The starting design was a 122-residue nanobody (VHH) modelled against a DUF2007 domain-containing protein from Bacteroidota. All structures and outcomes here are predictions, with no affinity measurements behind them.

Target: MEGWTCIFTTNHLHEAELIKGMLEEHQIMAITVNKQDSVYLIGEVELYVQVDEAFLAMQIINKLNRE

Starting nanobody: QVQLVESGGGVVQAGGSLRLSCAASGSLFSLLNMAWYRQAPGNVRRLVAAIFPDGGATNYEDSVRGRFTISRDNAENTVSLQMNSLKPEDTAIYYCNVMAWNRGTGFFDESWGQGTQVTVSS

Predicted starting complex, target first:
């Protein structure tokens, strides 16, 4: 995807969707791409953000996950 | 943890050029999201340029686009910022930053260099 970069991957769809929701609450659009097989769940889920927001997104993720 | 050491700062006349270098030690360098930030006196630290692992995608702050070029050398574990057509407004402390996804913790491991001063005189 032009203008987008993958900031992390996970084997757990719910983890990617949770982080997507957190970013959207902070006005950062995020796209999950589920590359897992639907039967065996082999593969990865990728989270993409716009290139110009990627470092801000990563900082937000760190701040919100620090408990 | 990735340790970062910046170099290449100094004093230069407006219109001149400088090349900053950031050496990274430790982890898998080729997987690191790397950036240069800068902080002018009395201001917050702001992103200047970023470079990403996949194909070396890059991003720049609007005020430096076309004048600054970020690049990485995975064999030498360095990221560089070539700064051309420097203006007095570019005067700041420049910091190297790394963000690396840590699947085990669910955080990005963040590291900062100590900073290198760039001063552009008119």
């Amino acid at each position: 995807m032009e203008g987008w970069t993958c900031i992390f991957t996970t084997n757990h769809l719910h983890e990617a969707e949770l982080i997507k929701g957190m970013l959207e609450e902070h006005q950062i659009m995020a796209i999950t791409v589920n590359k897992q097989d639907s039967v065996y769940l082999i593969g990865e889920v990728e989270l993409y953000v716009q290139v110009d927001e990627a470092f801000l997104a990563m900082q937000i993720i760190n701040k919100l996950n620090r408990e | 943890q990735v340790q970062l050491v910046e170099s290449g700062g100094g004093v230069v006349q407006a219109g001149g050029s400088l090349r900053l270098s950031c050496a990274a030690s430790g982890s898998l360098f080729s997987l690191l999201n790397m950036a240069w930030y800068r902080q002018a006196p009395g201001n917050v630290r702001r992103l200047v340029a970023a470079i990403f692992p996949d194909g070396g995608a890059t991003n720049y702050e609007d005020s430096v686009r076309g004048r600054f070029t970020i690049s990485r050398d995975n064999a030498e574990n360095t990221v560089s910022l070539q700064m051309n057509s420097l203006k007095p407004e570019d005067t700041a402390i420049y910091y190297c930053n790394v963000m690396a996804w840590n699947r085990g913790t669910g955080f990005f491991d963040e590291s900062w260099g100590q900073g290198t001063q760039v001063t552009v005189s008119s």

Residues are numbered sequentially along each chain, not by an antibody scheme.

The nanobody gathered around F55, an aromatic residue on a target helix. Against it lay the binder's N33 and A35 from CDR1, Y37 from the framework, A50 and F52 from CDR2, and M99 from CDR3. The rest of CDR3 reached further: W101 met target F8, R103 formed a salt bridge with target E44, and G106, F107 and F108 lay along the target's C-terminal stretch.

## Mutant 1: N59M

The CDR2 swap N59M gave a predicted gain in binding. Both asparagine and methionine rested against target V51 and D52, so the partners did not change. Methionine is longer and less polar, and it may have covered the hydrophobic V51 more effectively. This mutant became the running best.

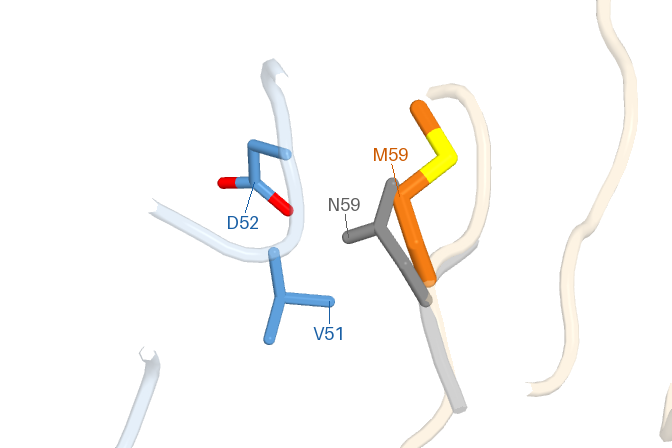
N59M beside target V51 and D52, with the old side chain in gray, the new one in orange and target residues in blue. Each close-up shows one of several predicted models, with close polar atoms joined by dashes; some don't hold up in repeat predictions, and the text doesn't count them.

## Mutant 2: F108Y

With F108Y in CDR3, predicted binding was weaker. Phenylalanine had nestled among target I7, F8, M58, I61 and N62, with a backbone hydrogen bond to N62. Tyrosine kept most of this and added a hydrogen bond to the backbone of I7, but lost the contact with F8. The new bond probably did not repay the cost of fitting a hydroxyl into a largely nonpolar pocket. F108 stayed.

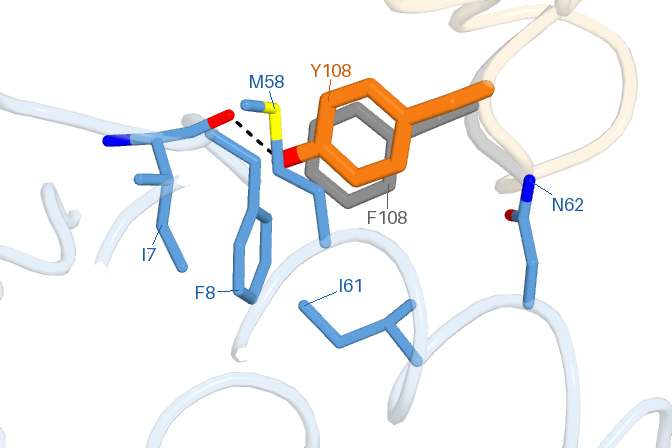
F108Y among target I7, F8, M58, I61 and N62.

## Mutant 3: F108N

F108N, at the same position, was expected to reduce affinity sharply. The complex could no longer be modelled reliably, so the contacts of asparagine were unknown. A small polar amide would presumably leave unfilled much of the hydrophobic space between target I7, F8, M58 and I61. The swap was dropped.

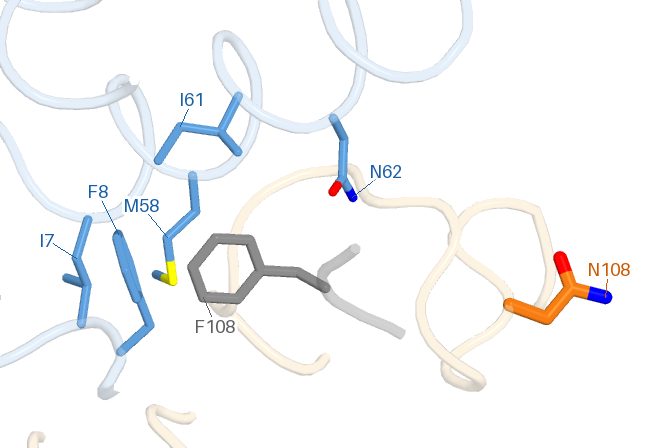
F108N laid onto the earlier design's pose, with target I7, F8, M58, I61 and N62.

## Mutant 4: F107I

The neighbouring CDR3 swap, F107I, left predicted binding about the same. Phenylalanine had touched target N62, N65 and R66, whereas isoleucine reached only the asparagines. Elsewhere, binder D54 lost a hydrogen bond to target T5, and binder M99 lost contact with target Q59. These losses apparently cost little, but without a gain the running best stood.

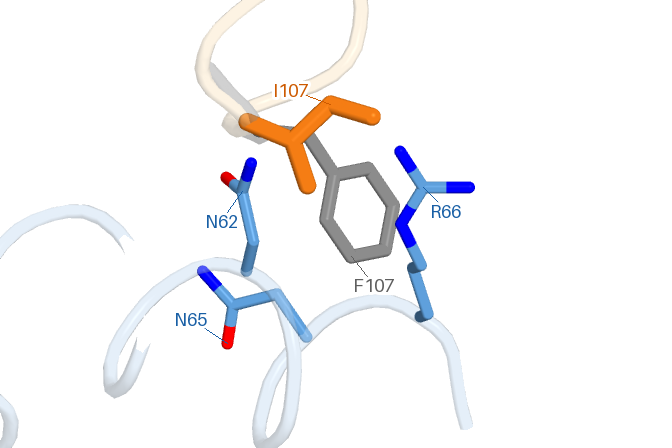
F107I beside target N62, N65 and R66.

## Mutant 5: F52A

F52A in CDR2 was expected to enhance affinity. The ring had lain against target T5, V51, A54 and F55, while alanine only grazed T5 and V51. The surroundings changed too. Binder N33 now settled against target T5 and formed hydrogen bonds to it and to the backbone of C6, giving up its contact with M58. Hydrogen bonds from binder D54 to target T5 and from binder W101 to the backbone of target T9 disappeared.

One plausible reading is that removing the ring let N33 reach the target strand, which outweighed the losses. A side chain with many contacts can still obstruct a better arrangement. F52A joined N59M in the running best.

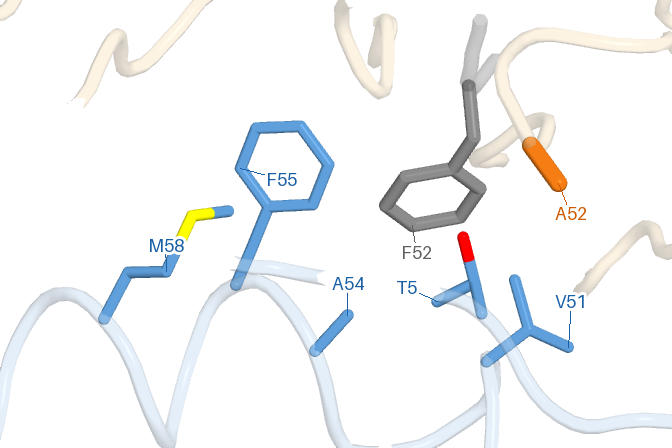
F52A with target T5, V51, A54, F55 and M58.

## Mutant 6: P53T

A large predicted loss followed P53T in CDR2. Proline had made only glancing contact with target T5, and the mutant had no dependable placement on the target. So slight a contact does not explain the result. Proline restricts the backbone and may have held the loop in shape. It was retained.

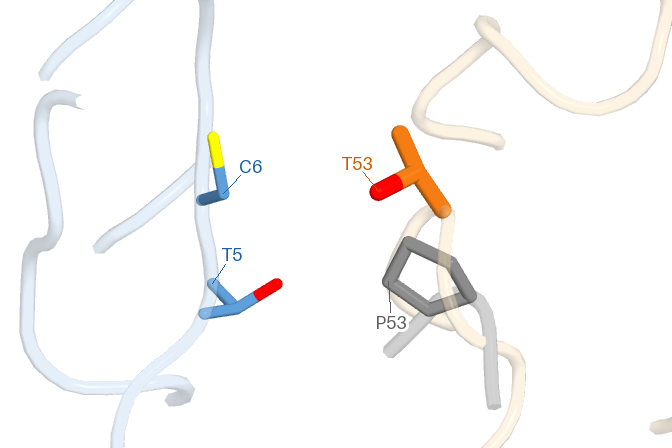
P53T near target T5 and C6.

## Mutant 7: M34V

The CDR1 mutant M34V was expected to be a stronger binder. Methionine and valine each only brushed target F55, so the contacts offer no explanation. This position usually points into the nanobody core, where valine might have adjusted the support for binder N33 and A35. The running best now carried M34V, F52A and N59M.

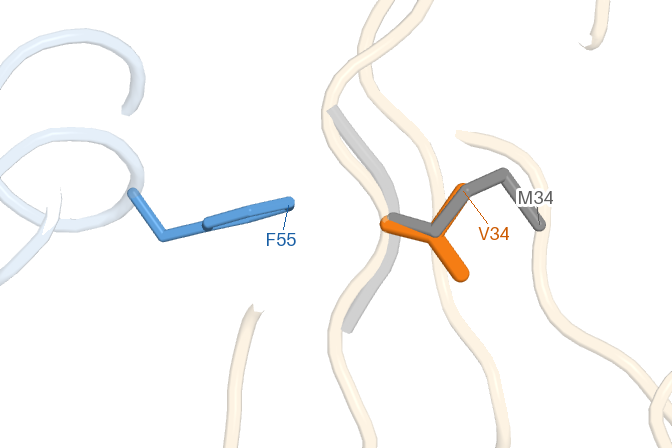
M34V near target F55.

## Mutant 8: F107I

Tried on the updated running best, F107I again made no appreciable difference to predicted binding. As before, isoleucine kept target N62 and N65 and let go of R66. The same result in two backgrounds suggested that neither the aromatic ring nor its reach to R66 was essential. The swap was not carried forward.

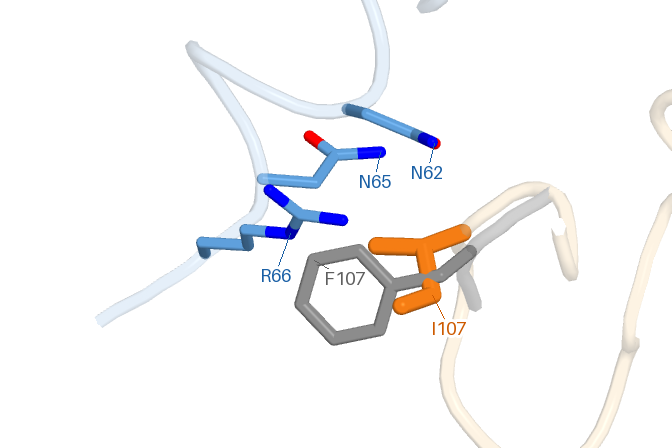
F107I in the updated design, with target N62, N65 and R66.

## Mutant 9: N33V

Predicted binding was far weaker with N33V in CDR1. Valine still lay against target T5 and F55, but its hydrocarbon side chain could not reproduce the hydrogen bonds from asparagine to T5 and the backbone of C6. Binder A50 also lost contact with target F55. The result supported the idea that the polar contacts gained with F52A were valuable, and N33 stayed.

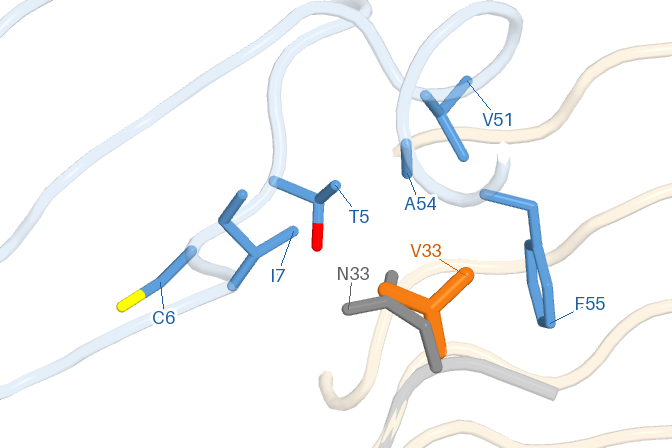
N33V with target T5, C6, I7, V51, A54 and F55.

## Mutant 10: M99N

M99N in CDR3 was expected to hurt binding badly. Methionine had stretched along the target helix over F55, M58 and Q59. With asparagine, the nanobody adopted a different pose, in which the new residue merely skimmed target N62 and R66. The shorter, polar side chain probably could not supply the packing that supported the earlier arrangement. The running best was unchanged.

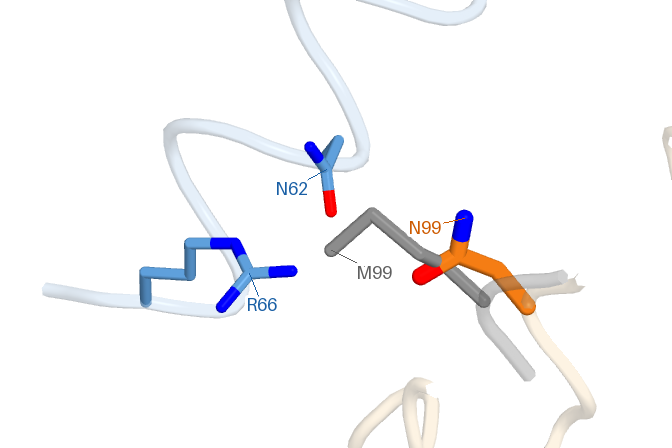
M99N near target N62 and R66, with the old binder laid onto the new pose.

## Mutant 11: W101R

The CDR3 swap W101R brought a large predicted loss. Tryptophan had covered target F8 and I19. Arginine kept F8, lost I19, and added both a hydrogen bond to the backbone of target T9 and a salt bridge with target E15. Such polar bonds compete with water, and here they seemed a poor exchange for a broad ring on a hydrophobic patch. W101 was kept.

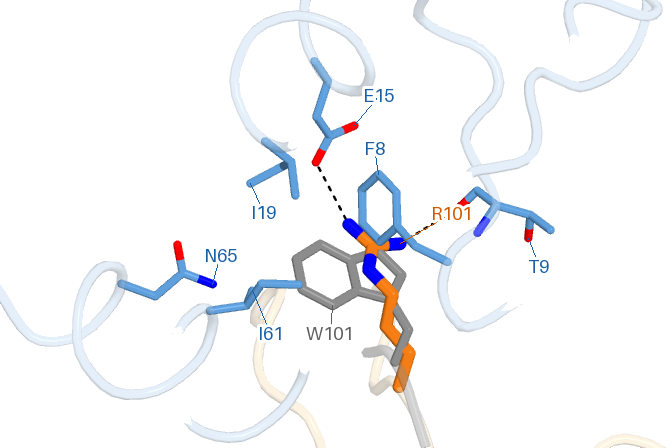
W101R with target F8, T9, E15, I19, I61 and N65.

## Mutant 12: F108W

The CDR3 mutant F108W was expected to be a much weaker binder, and it was set aside. No trustworthy pose emerged to compare with the fit of phenylalanine among target I7, F8, M58 and I61. Tryptophan may simply have been too bulky. Taken with tyrosine and asparagine, it suggested a pocket selective for both size and nonpolar character.

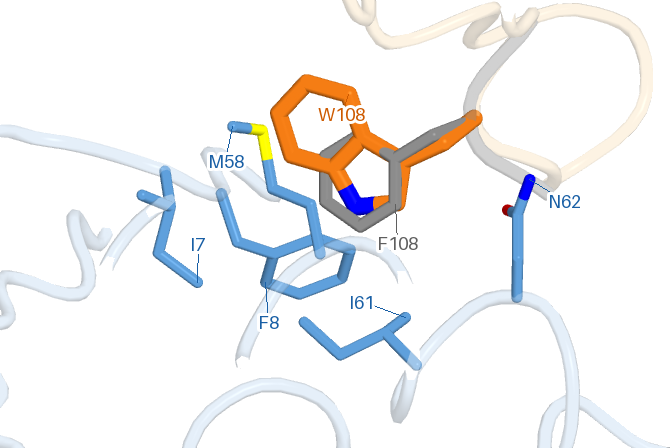
F108W with target I7, F8, M58, I61 and N62.

## Mutant 13: M99P

M99P in CDR3 made predicted binding much weaker and was discarded. The mutant's position on the target was uncertain. Proline, like asparagine, lacks the nonpolar reach that let methionine span target F55, M58 and Q59, and it may also have distorted the backbone at the base of the loop.

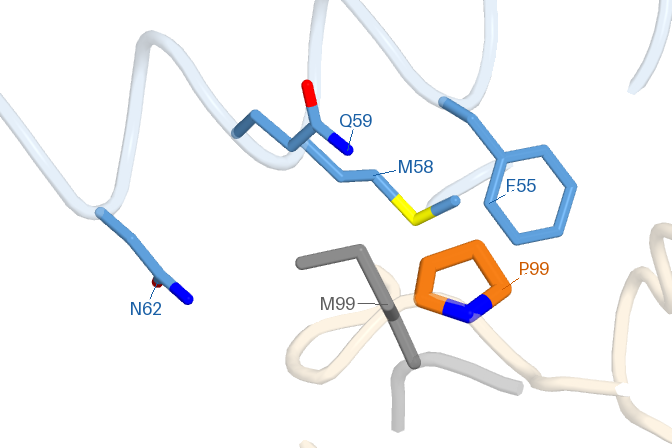
M99P laid onto the earlier design's pose, with target F55, M58, Q59 and N62.

## Mutant 14: T58Y

Predicted affinity was essentially unchanged by T58Y in CDR2. Threonine had lightly touched target V51 and D52, and tyrosine made only a faint contact with V51. At this edge of the interface, the larger ring apparently found little to grip or collide with. The running best kept T58.

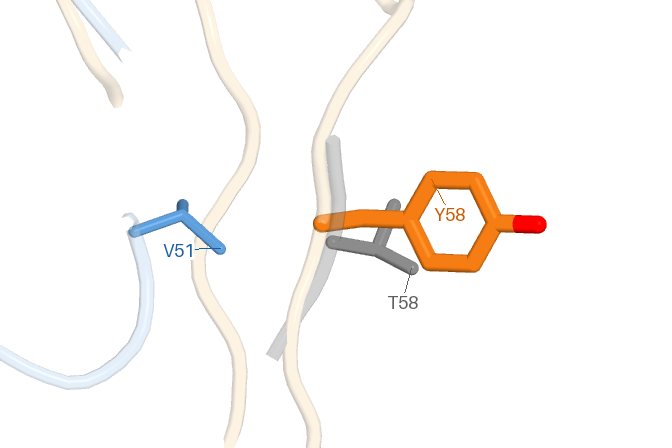
T58Y near target V51.

## Mutant 15: G106S

G106S in CDR3 was expected to reduce affinity greatly. Glycine had made a backbone hydrogen bond to target N65, whereas the serine mutant could not be placed with confidence. Glycine can adopt backbone angles that are costly for other residues, so even a small side chain may have disrupted the turn. The swap was rejected.

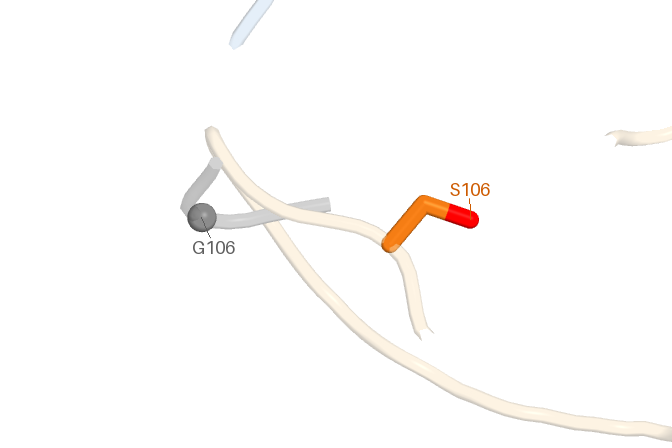
G106S laid onto the earlier design's pose, with no target residue close enough to be drawn.

## Mutant 16: N97F

N97F, at the start of CDR3, was roughly neutral for predicted binding. Asparagine had scarcely reached target F55, while phenylalanine packed against it. However, binder F108 lost its contact with target F8. A gain at one site may have been cancelled at the other, and N97 remained.

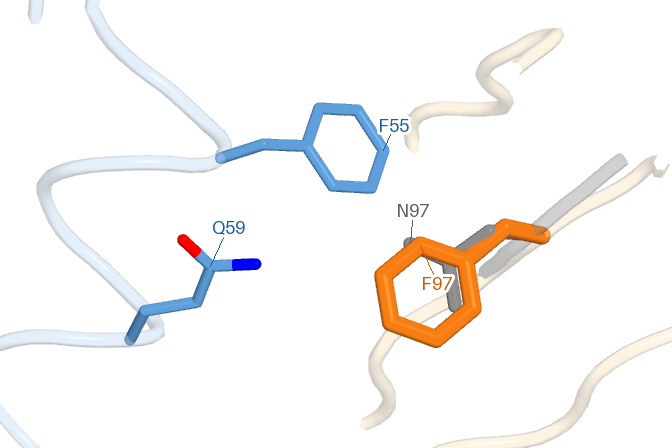
N97F beside target F55 and Q59.

## Mutant 17: G106E

With G106E in CDR3, the predicted loss was large. There was no reliable model to show whether the backbone hydrogen bond to target N65 survived. Since small, neutral serine had also fared badly, the absence of glycine was a likelier cause than the charge of glutamate. G106 stayed.

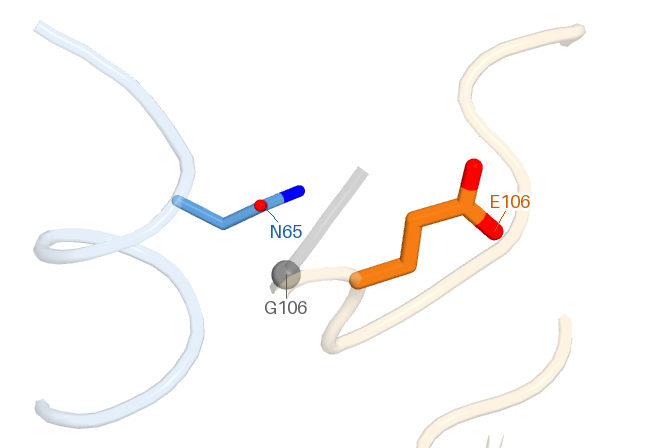
G106E near target N65.

## Mutant 18: A50L

The CDR2 swap A50L was expected to hurt binding severely. Alanine had sat against target F55, and leucine touched both F55 and V51. The added contact does not account for the loss, although a larger, branched side chain may have crowded the space around F55. The swap was not kept.

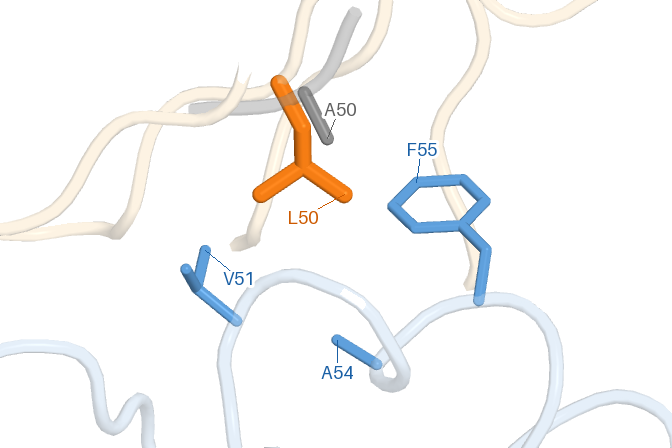
A50L with target V51, A54 and F55.

## The overall best design

The best design combined M34V, F52A and N59M. Its predicted binding was far stronger than that of the start, and its interface was modelled with confidence.

Final nanobody: QVQLVESGGGVVQAGGSLRLSCAASGSLFSLLNVAWYRQAPGNVRRLVAAIAPDGGATMYEDSVRGRFTISRDNAENTVSLQMNSLKPEDTAIYYCNVMAWNRGTGFFDESWGQGTQVTVSS

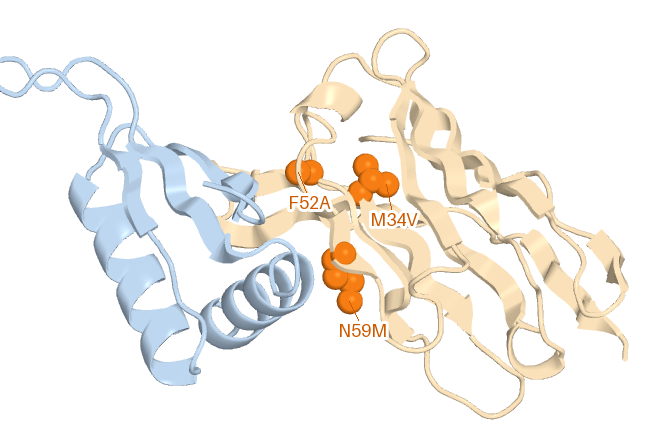
The final complex, with the target in pale blue, the binder in pale orange and the side chains from M34V, F52A and N59M as orange spheres.

## What this target wants from a binder

The predictions favored well-fitted hydrophobic side chains in CDR3: methionine at 99 along the target helix, tryptophan at 101 over target F8 and I19, and phenylalanine at 108 in the pocket between strand and helix. Near target F55, they favored small alanines at binder positions 50 and 52, with asparagine at 33 to hydrogen-bond to target T5 and C6. Methionine was preferred at binder position 59, over target V51, and valine at 34, for less clear reasons.

Binder A35, Y37, A57 and R103 also made contacts in the final model, including the salt bridge from R103 to target E44, but none was varied. Binder positions 58, 97 and 107 tolerated the swaps tried without benefiting.

The predictions argued against replacing binder P53 or G106, which probably shaped the loops, against adding bulk at 50 or 108, against removing the hydrogen bonds at 33, and against trading the hydrophobic packing of CDR3 for polar contacts.